# Ranking nanobody mutants against a sigma-70 region 4 domain protein

Target, an RNA polymerase sigma-70 region 4 domain-containing protein: MSDSPLPLAATVRETLEAAPREKLPMTYQDVADALGLQPPRTIQRVAQALEILMREDAAQGRSFIAALVVSRRAPHMPARGFFELAVELERFPADSSLHAQAWRDEYQRAMTRRE

Starting binder, a 126-residue nanobody: QVQLQESGGGLVQAGGSLRLSCAASGRPLSEYRAGWYRQAPGKEREFVATIFGRSLTNYADSVKGRFTISRDNAKNTVYLQMNSLKPEDTAVYYCAAMGVLGNIDGTSPVGDVDYWGQGTQVTVSS

Structure prediction before any mutation:
């Protein structure tokens, strides 16, 4: 059985699309727990899956479902790599002072799209 | 899976330059954050530089302004141009590949690296 992030990405997407509104945003660990992932590297595997989903969503002109996943550390925003990838995919501005608002807008678009 | 092979190491005089190459096979290196780490004798392996995408680069403070990381996606290769070399740059240099989203601060701990090369020795004589 393969541990590649491609099958996991589909499962992560389904999990985030089905999550009750009151359970969002989820942390990276919450996603790992929901999928029943066992050590090692559970958070890193979730992060790799989310990376795939960001590339898929950008390619299809969709809001990032990965916007619904955040770090458990304050200020409870996505990991820096999320913002770096969003800039590389030309979806967020390069100016990092704009990233918090860009993420809040993206979060709302991702929530609306699920409905 | 990606396999990484470094080349370009050697002996160089202080103040000199050297260019390291890391050829990847198995998967496109563009799917990863790629980087260079180094390990001097008796010391822990340490971050040197990473690159993601076209131009998202990060450097250790000790090499800023002297080292430049770059990539050539057509050759599936990442490079480290090392200028103004100092004896303290002497180390085994390792190519690395890792995921993107776990990089909060622009440097990746050694434990976050998914794939390592075998290393190439750089020796800078005074």
């Amino acid at each position: 059985m393969s541990d590649s992030p491609l099958p996991l990405a589909a499962t992560v997407r389904e999990t985030l699309e089905a999550a009750p509104r009151e359970k969002l945003p989820m942390t990276y660990q919450d996603v790992a727990d929901a999928l029943g992932l066992q050590p090692p590297r559970t958070i890193q595997r979730v992060a790799q899956a989310l990376e795939i989903l960001m590339r898929e969503d950008a390619a299809q002109g969709r809001s990032f479902i990965a916007a619904l996943v955040v770090s458990r550390r304050a200020p409870h925003m996505p990991a820096r790599g999320f913002f770096e990838l969003a800039v590389e995919l030309e979806r967020f501005p390069a100016d990092s002072s704009l990233h918090a608002q860009a993420w809040r807008d993206e979060y709302q678009r991702a929530m609306t799209r699920r409905e | 899976q990606v396999q990484l092979q470094e080349s370009g190491g050697g002996l160089v005089q202080a103040g000199g330059s050297l260019r390291l190459s890391c050829a990847a096979s198995g998967r496109p290196l563009s799917e990863y954050r790629a980087g260079w780490y180094r390990q001097a004798p008796g010391k822990e392996r340490e971050f040197v530089a990473t690159i993601f995408g076209r131009s998202l680069t990060n450097y250790a403070d000790s090499v800023k302004g002297r080292f430049t990381i770059s990539r050539d996606n057509a050759k599936n290769t990442v490079y480290l141009q090392m200028n103004s070399l100092k004896p303290e740059d002497t180390a085994v240099y390792y190519c690395a590949a890792m995921g993107v989203l776990g990089n909060i601060d622009g440097t990746s701990p050694v434990g976050d690296v998914d794939y390592w090369g075998q290393g190439t020795q750089v020796t800078v004589s005074s």

The target site is mostly helical. Nonpolar residues such as I43, A47, L50, M54, F82 and L85 are accompanied by acidic E51, E84 and E88 and basic R55 and R80, while loops contribute R41, R73 and A79.

Numbering is sequential along each chain rather than by an antibody scheme. Every mutation is in the binder, and each mutant is compared with the incumbent, the best design so far. All structures and outcomes are computed estimates that await experimental confirmation.

## 1. R33->N

Q: How does R33->N in CDR1 compare with the starting design?

A: It probably underperforms. R33 forms a salt bridge with target E84, which the shorter, neutral asparagine cannot do. The mutant has no reliable modelled pose, so this explanation is an inference.

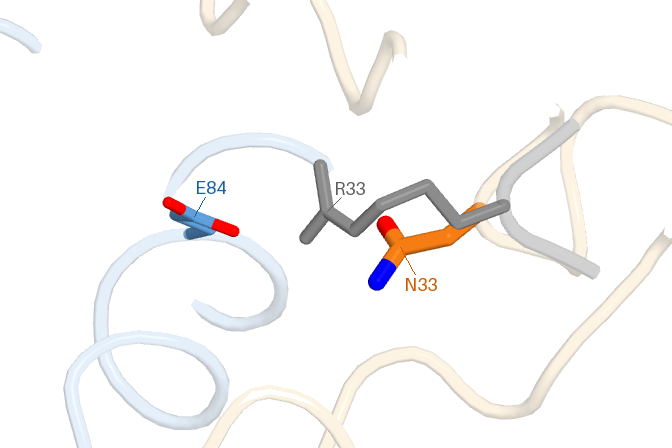
R33->N beside target E84, with the old side chain gray, the new one orange and target residues blue. The close-ups each come from a single predicted structure, whose polar contacts are dashed; the discussion ignores those that don't recur across predictions.

## 2. N58->D

Q: True or false: N58->D in CDR2 changes binding very little.

A: False; predicted binding improves, and this mutant becomes the incumbent. N58 has no steady target contact, whereas D58 lies against target R80 and forms a salt bridge. The charge pairing probably drives the gain, though CDR3 contacts also shift.

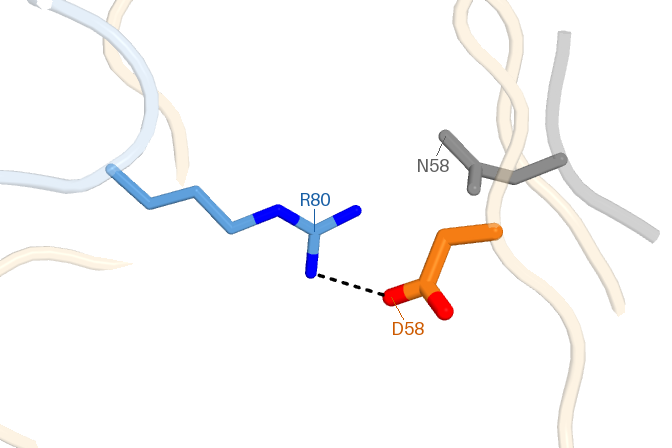
N58->D with target R80.

## 3. G99->S

Q: Does G99->S in CDR3 improve binding, or is it a liability?

A: It is predicted to be a severe liability. G99 makes no consistent contact, yet the mutant cannot be placed with confidence. The loop may need glycine's small size or backbone freedom to position binder V100 and L101.

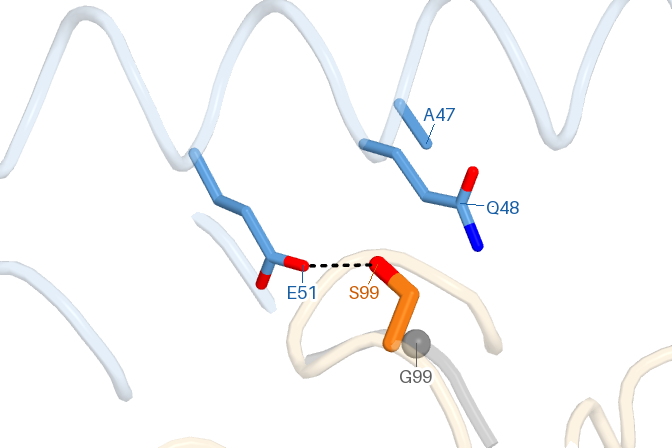
G99->S with target A47, Q48 and E51.

## 4. R33->E

Q: Does R33->E in CDR1 make this a weaker binder?

A: Yes, it is computed to be far weaker, with no dependable pose. Glutamate puts a negative charge where arginine pairs with target E84, presumably turning attraction into repulsion.

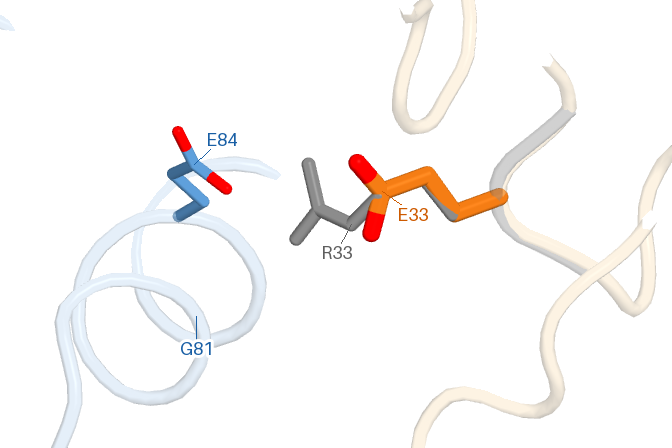
R33->E overlaid on the incumbent's pose, with target G81 and E84.

## 5. I104->W

Q: Should I104->W in CDR3 bind worse than the incumbent?

A: Yes, it is expected to bind far worse. I104 nestles against target Y28, I43, A47 and A79. Tryptophan may be too bulky for that space, although the mutant's placement is uncertain.

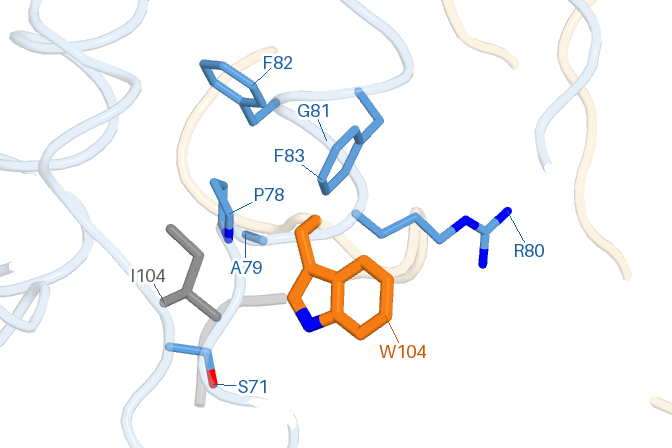
I104->W overlaid on the incumbent's pose, with target S71 and P78 through F83.

## 6. R54->W

Q: How does R54->W in CDR2 compare with the incumbent?

A: It probably underperforms by a wide margin. R54 only grazes target E88, and the mutant yields no trustworthy pose, so contacts explain little. Longer-range attraction to the acidic helix may be lost.

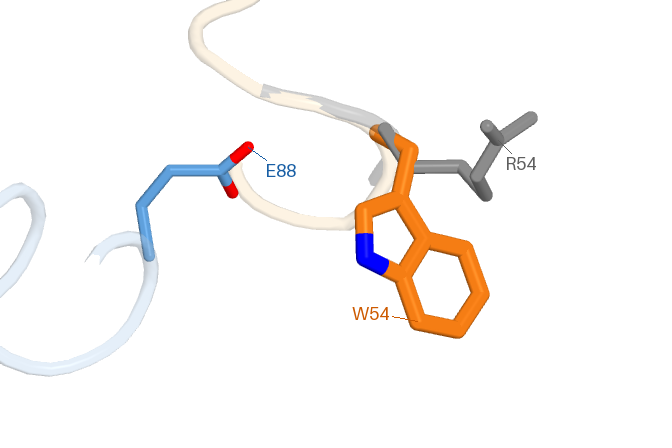
R54->W overlaid on the incumbent's pose, with target E88.

## 7. R54->N

Q: True or false: R54->N in CDR2 has little effect on binding.

A: False; predicted binding deteriorates sharply, again without a clear pose. Since a small polar residue and a large aromatic both fare badly, arginine's charge near target E88 is plausibly what matters.

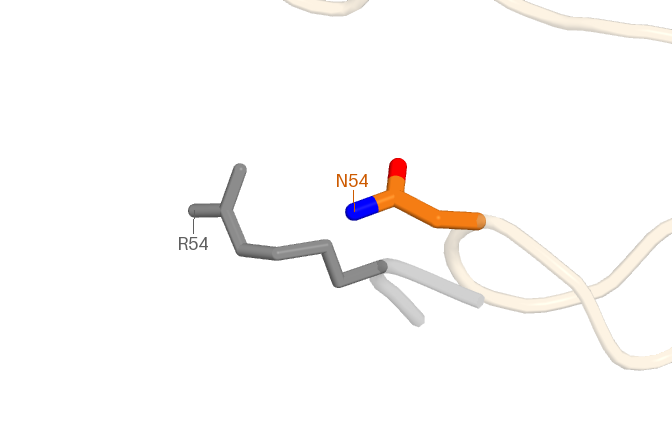
R54->N, with no target residue close enough to draw.

## 8. L56->S

Q: Does L56->S in CDR2 help binding or hinder it?

A: It is predicted to help, and S56 is carried forward. Both leucine and serine rest against target E84, but a small polar group may suit this charged surface better. Elsewhere, binder D112 gains a backbone hydrogen bond with target Q44.

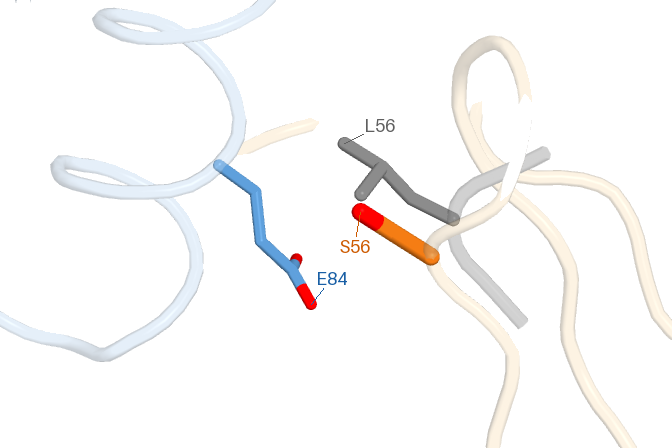
L56->S with target E84.

## 9. S56->R

Q: Is the binder weaker with S56->R in CDR2?

A: Yes, it is modelled as weaker. Arginine keeps serine's contact with target E84 and adds a salt bridge, but also presses against the like-charged target R80. Binder D105 loses its hold on target S71 as well. These costs apparently outweigh the new bridge.

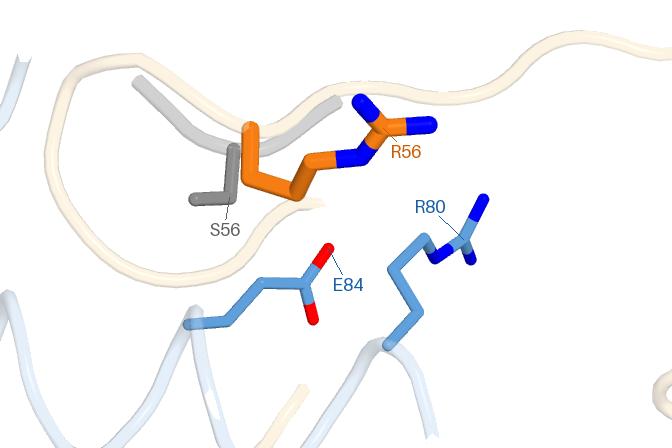
S56->R with target R80 and E84.

## 10. S108->Y

Q: Would you expect S108->Y in CDR3 to bind worse than the incumbent?

A: No, it is expected to bind better, and it becomes the incumbent. S108 has no lasting contact, and Y108 only brushes target R80. The benefit may be indirect: new hydrogen bonds link binder S56 and T57 to target R80, and binder L101 to target E51. Meanwhile, binder D105 lets go of target S71, and binder D114 loses its salt bridge with target R41.

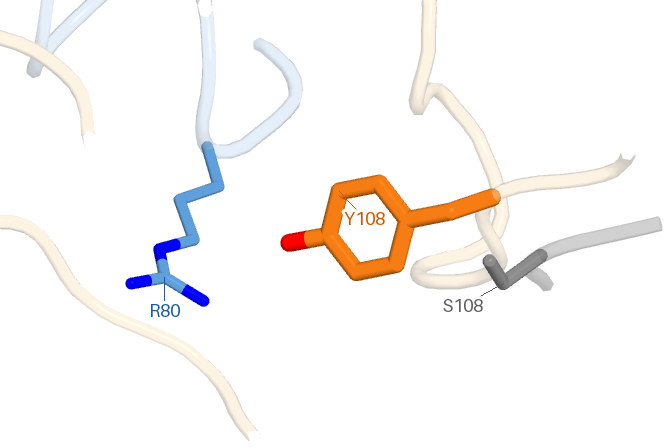
S108->Y with target R80.

## 11. D58->L

Q: How does D58->L in CDR2 measure up to the incumbent?

A: It probably falls far short. The salt bridge with target R80 gives way to a glancing contact, and binder L101 loses interactions with target E51, M54 and F82. Aspartate outranks both asparagine and leucine here, suggesting that the negative charge counts.

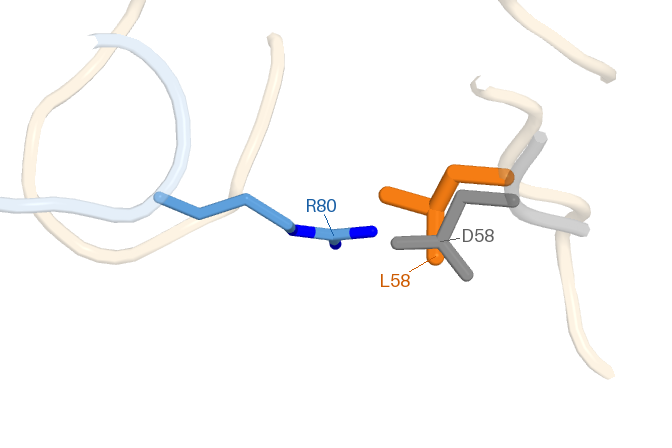
D58->L with target R80.

## 12. S30->E

Q: True or false: S30->E in CDR1 leaves binding much as it is.

A: True, as predicted, and the incumbent keeps S30. Serine merely skims target E88 and glutamate finds no steady partner, so this position seems peripheral.

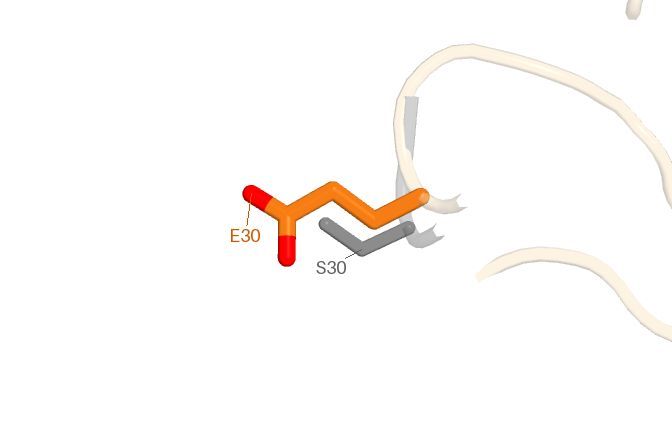
S30->E, with no target residue near enough to show.

## 13. N103->V

Q: Is N103->V in CDR3 an asset or a liability?

A: It is computed to be a major liability. Both residues lightly touch target R80 and G81, and valine also grazes A79, which hardly explains the drop. Binder S56 loses its hydrogen bond to target R80 while binder Y108 gains one, and binder I104 slips off target A47. Branched valine may distort the loop.

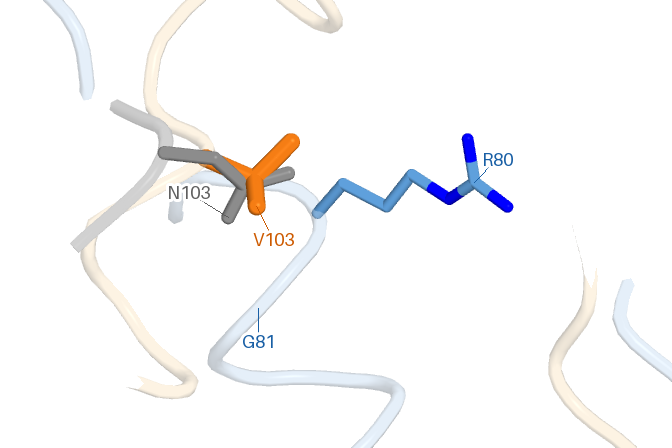
N103->V with target R80 and G81.

## 14. D112->L

Q: Does D112->L in CDR3 weaken the binder?

A: No, it is predicted to be stronger, and L112 is kept. Leucine gives up aspartate's salt bridge with target R41 but still lies against target Q44, while binder I104 loses contact with target A79. These contacts do not explain the gain; perhaps the bridge fails to repay the cost of stripping water from aspartate.

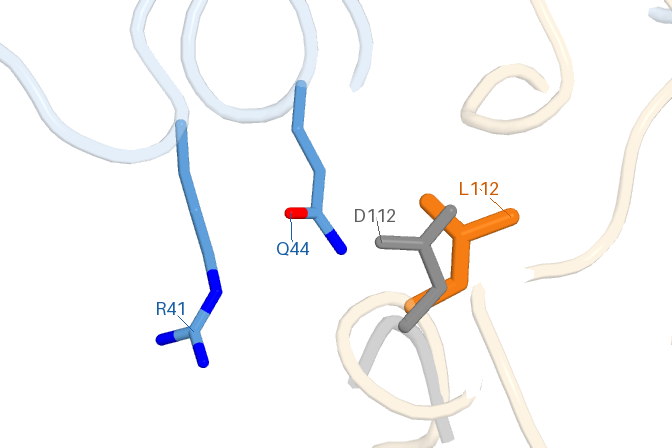
D112->L with target R41 and Q44.

## 15. I104->E

Q: Should the I104->E mutant in CDR3 bind less well than the incumbent?

A: Yes, its predicted binding is far worse. Glutamate keeps contact with target Y28 but leaves I43 and A47 for target S71 and a salt bridge with R72. Binder L101 also loses interactions with target E51 and M54. Together with the tryptophan mutant, this suggests a need for a medium-sized nonpolar residue.

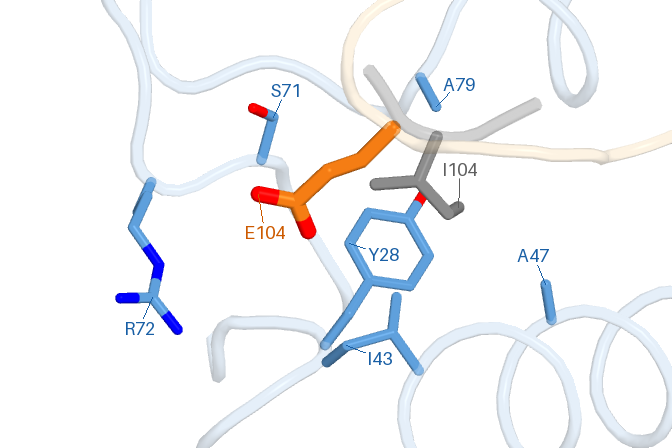
I104->E with target Y28, I43, A47, S71, R72 and A79.

## 16. Y108->F

Q: How does Y108->F in CDR3 fare against the incumbent?

A: It probably fares much worse. Removing the hydroxyl ends the light contact with target R80, and new contacts elsewhere in CDR3 do not compensate. As serine also trails tyrosine, ring and hydroxyl may be needed together, though so faint a contact leaves the mechanism unclear.

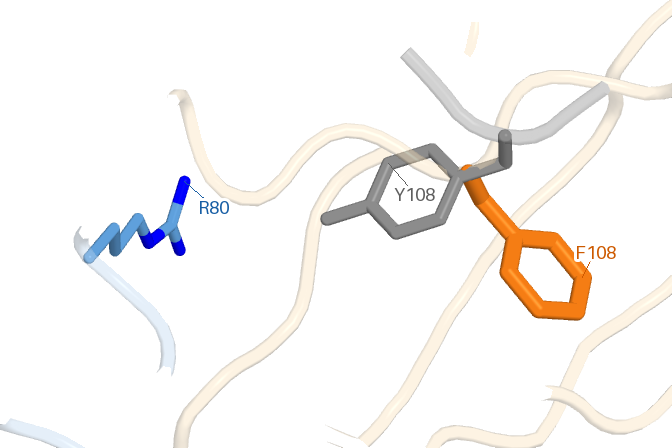
Y108->F with target R80.

## The highest-ranked design

The best design carries L56->S + N58->D + S108->Y + D112->L. It is predicted to bind far better than the start, with a confidently modelled interface.

Its sequence: QVQLQESGGGLVQAGGSLRLSCAASGRPLSEYRAGWYRQAPGKEREFVATIFGRSSTDYADSVKGRFTISRDNAKNTVYLQMNSLKPEDTAVYYCAAMGVLGNIDGTYPVGLVDYWGQGTQVTVSS

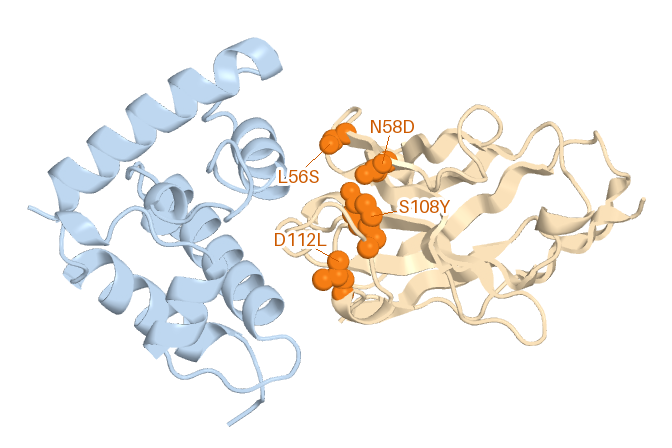
The whole final complex, with the target pale blue, the binder pale orange and side chains that differ from the start as orange spheres.

## What this target wants

The predictions favor a nonpolar CDR3 core. Binder L101 sits among target A47, L50, M54, F82 and L85, and binder I104 meets target Y28, I43 and A47. Backbone hydrogen bonds tie binder V100 and L101 to target E51, while F52 in CDR2 covers target E84, L85 and E88.

Around that core, they favor complementary charges: binder R33 against target E84, and binder D58 against target R80. A small polar residue at binder position 56 can hydrogen bond to both. Tyrosine is preferred at binder position 108, and leucine over aspartate at 112.

They argue against a bulky or acidic residue at binder position 104, an arginine crowding target R80, and the replacements tried for binder R54, G99 and N103, despite their sparse contacts. An added salt bridge is no guarantee of better predicted binding when it brings like charges together or sacrifices nonpolar packing.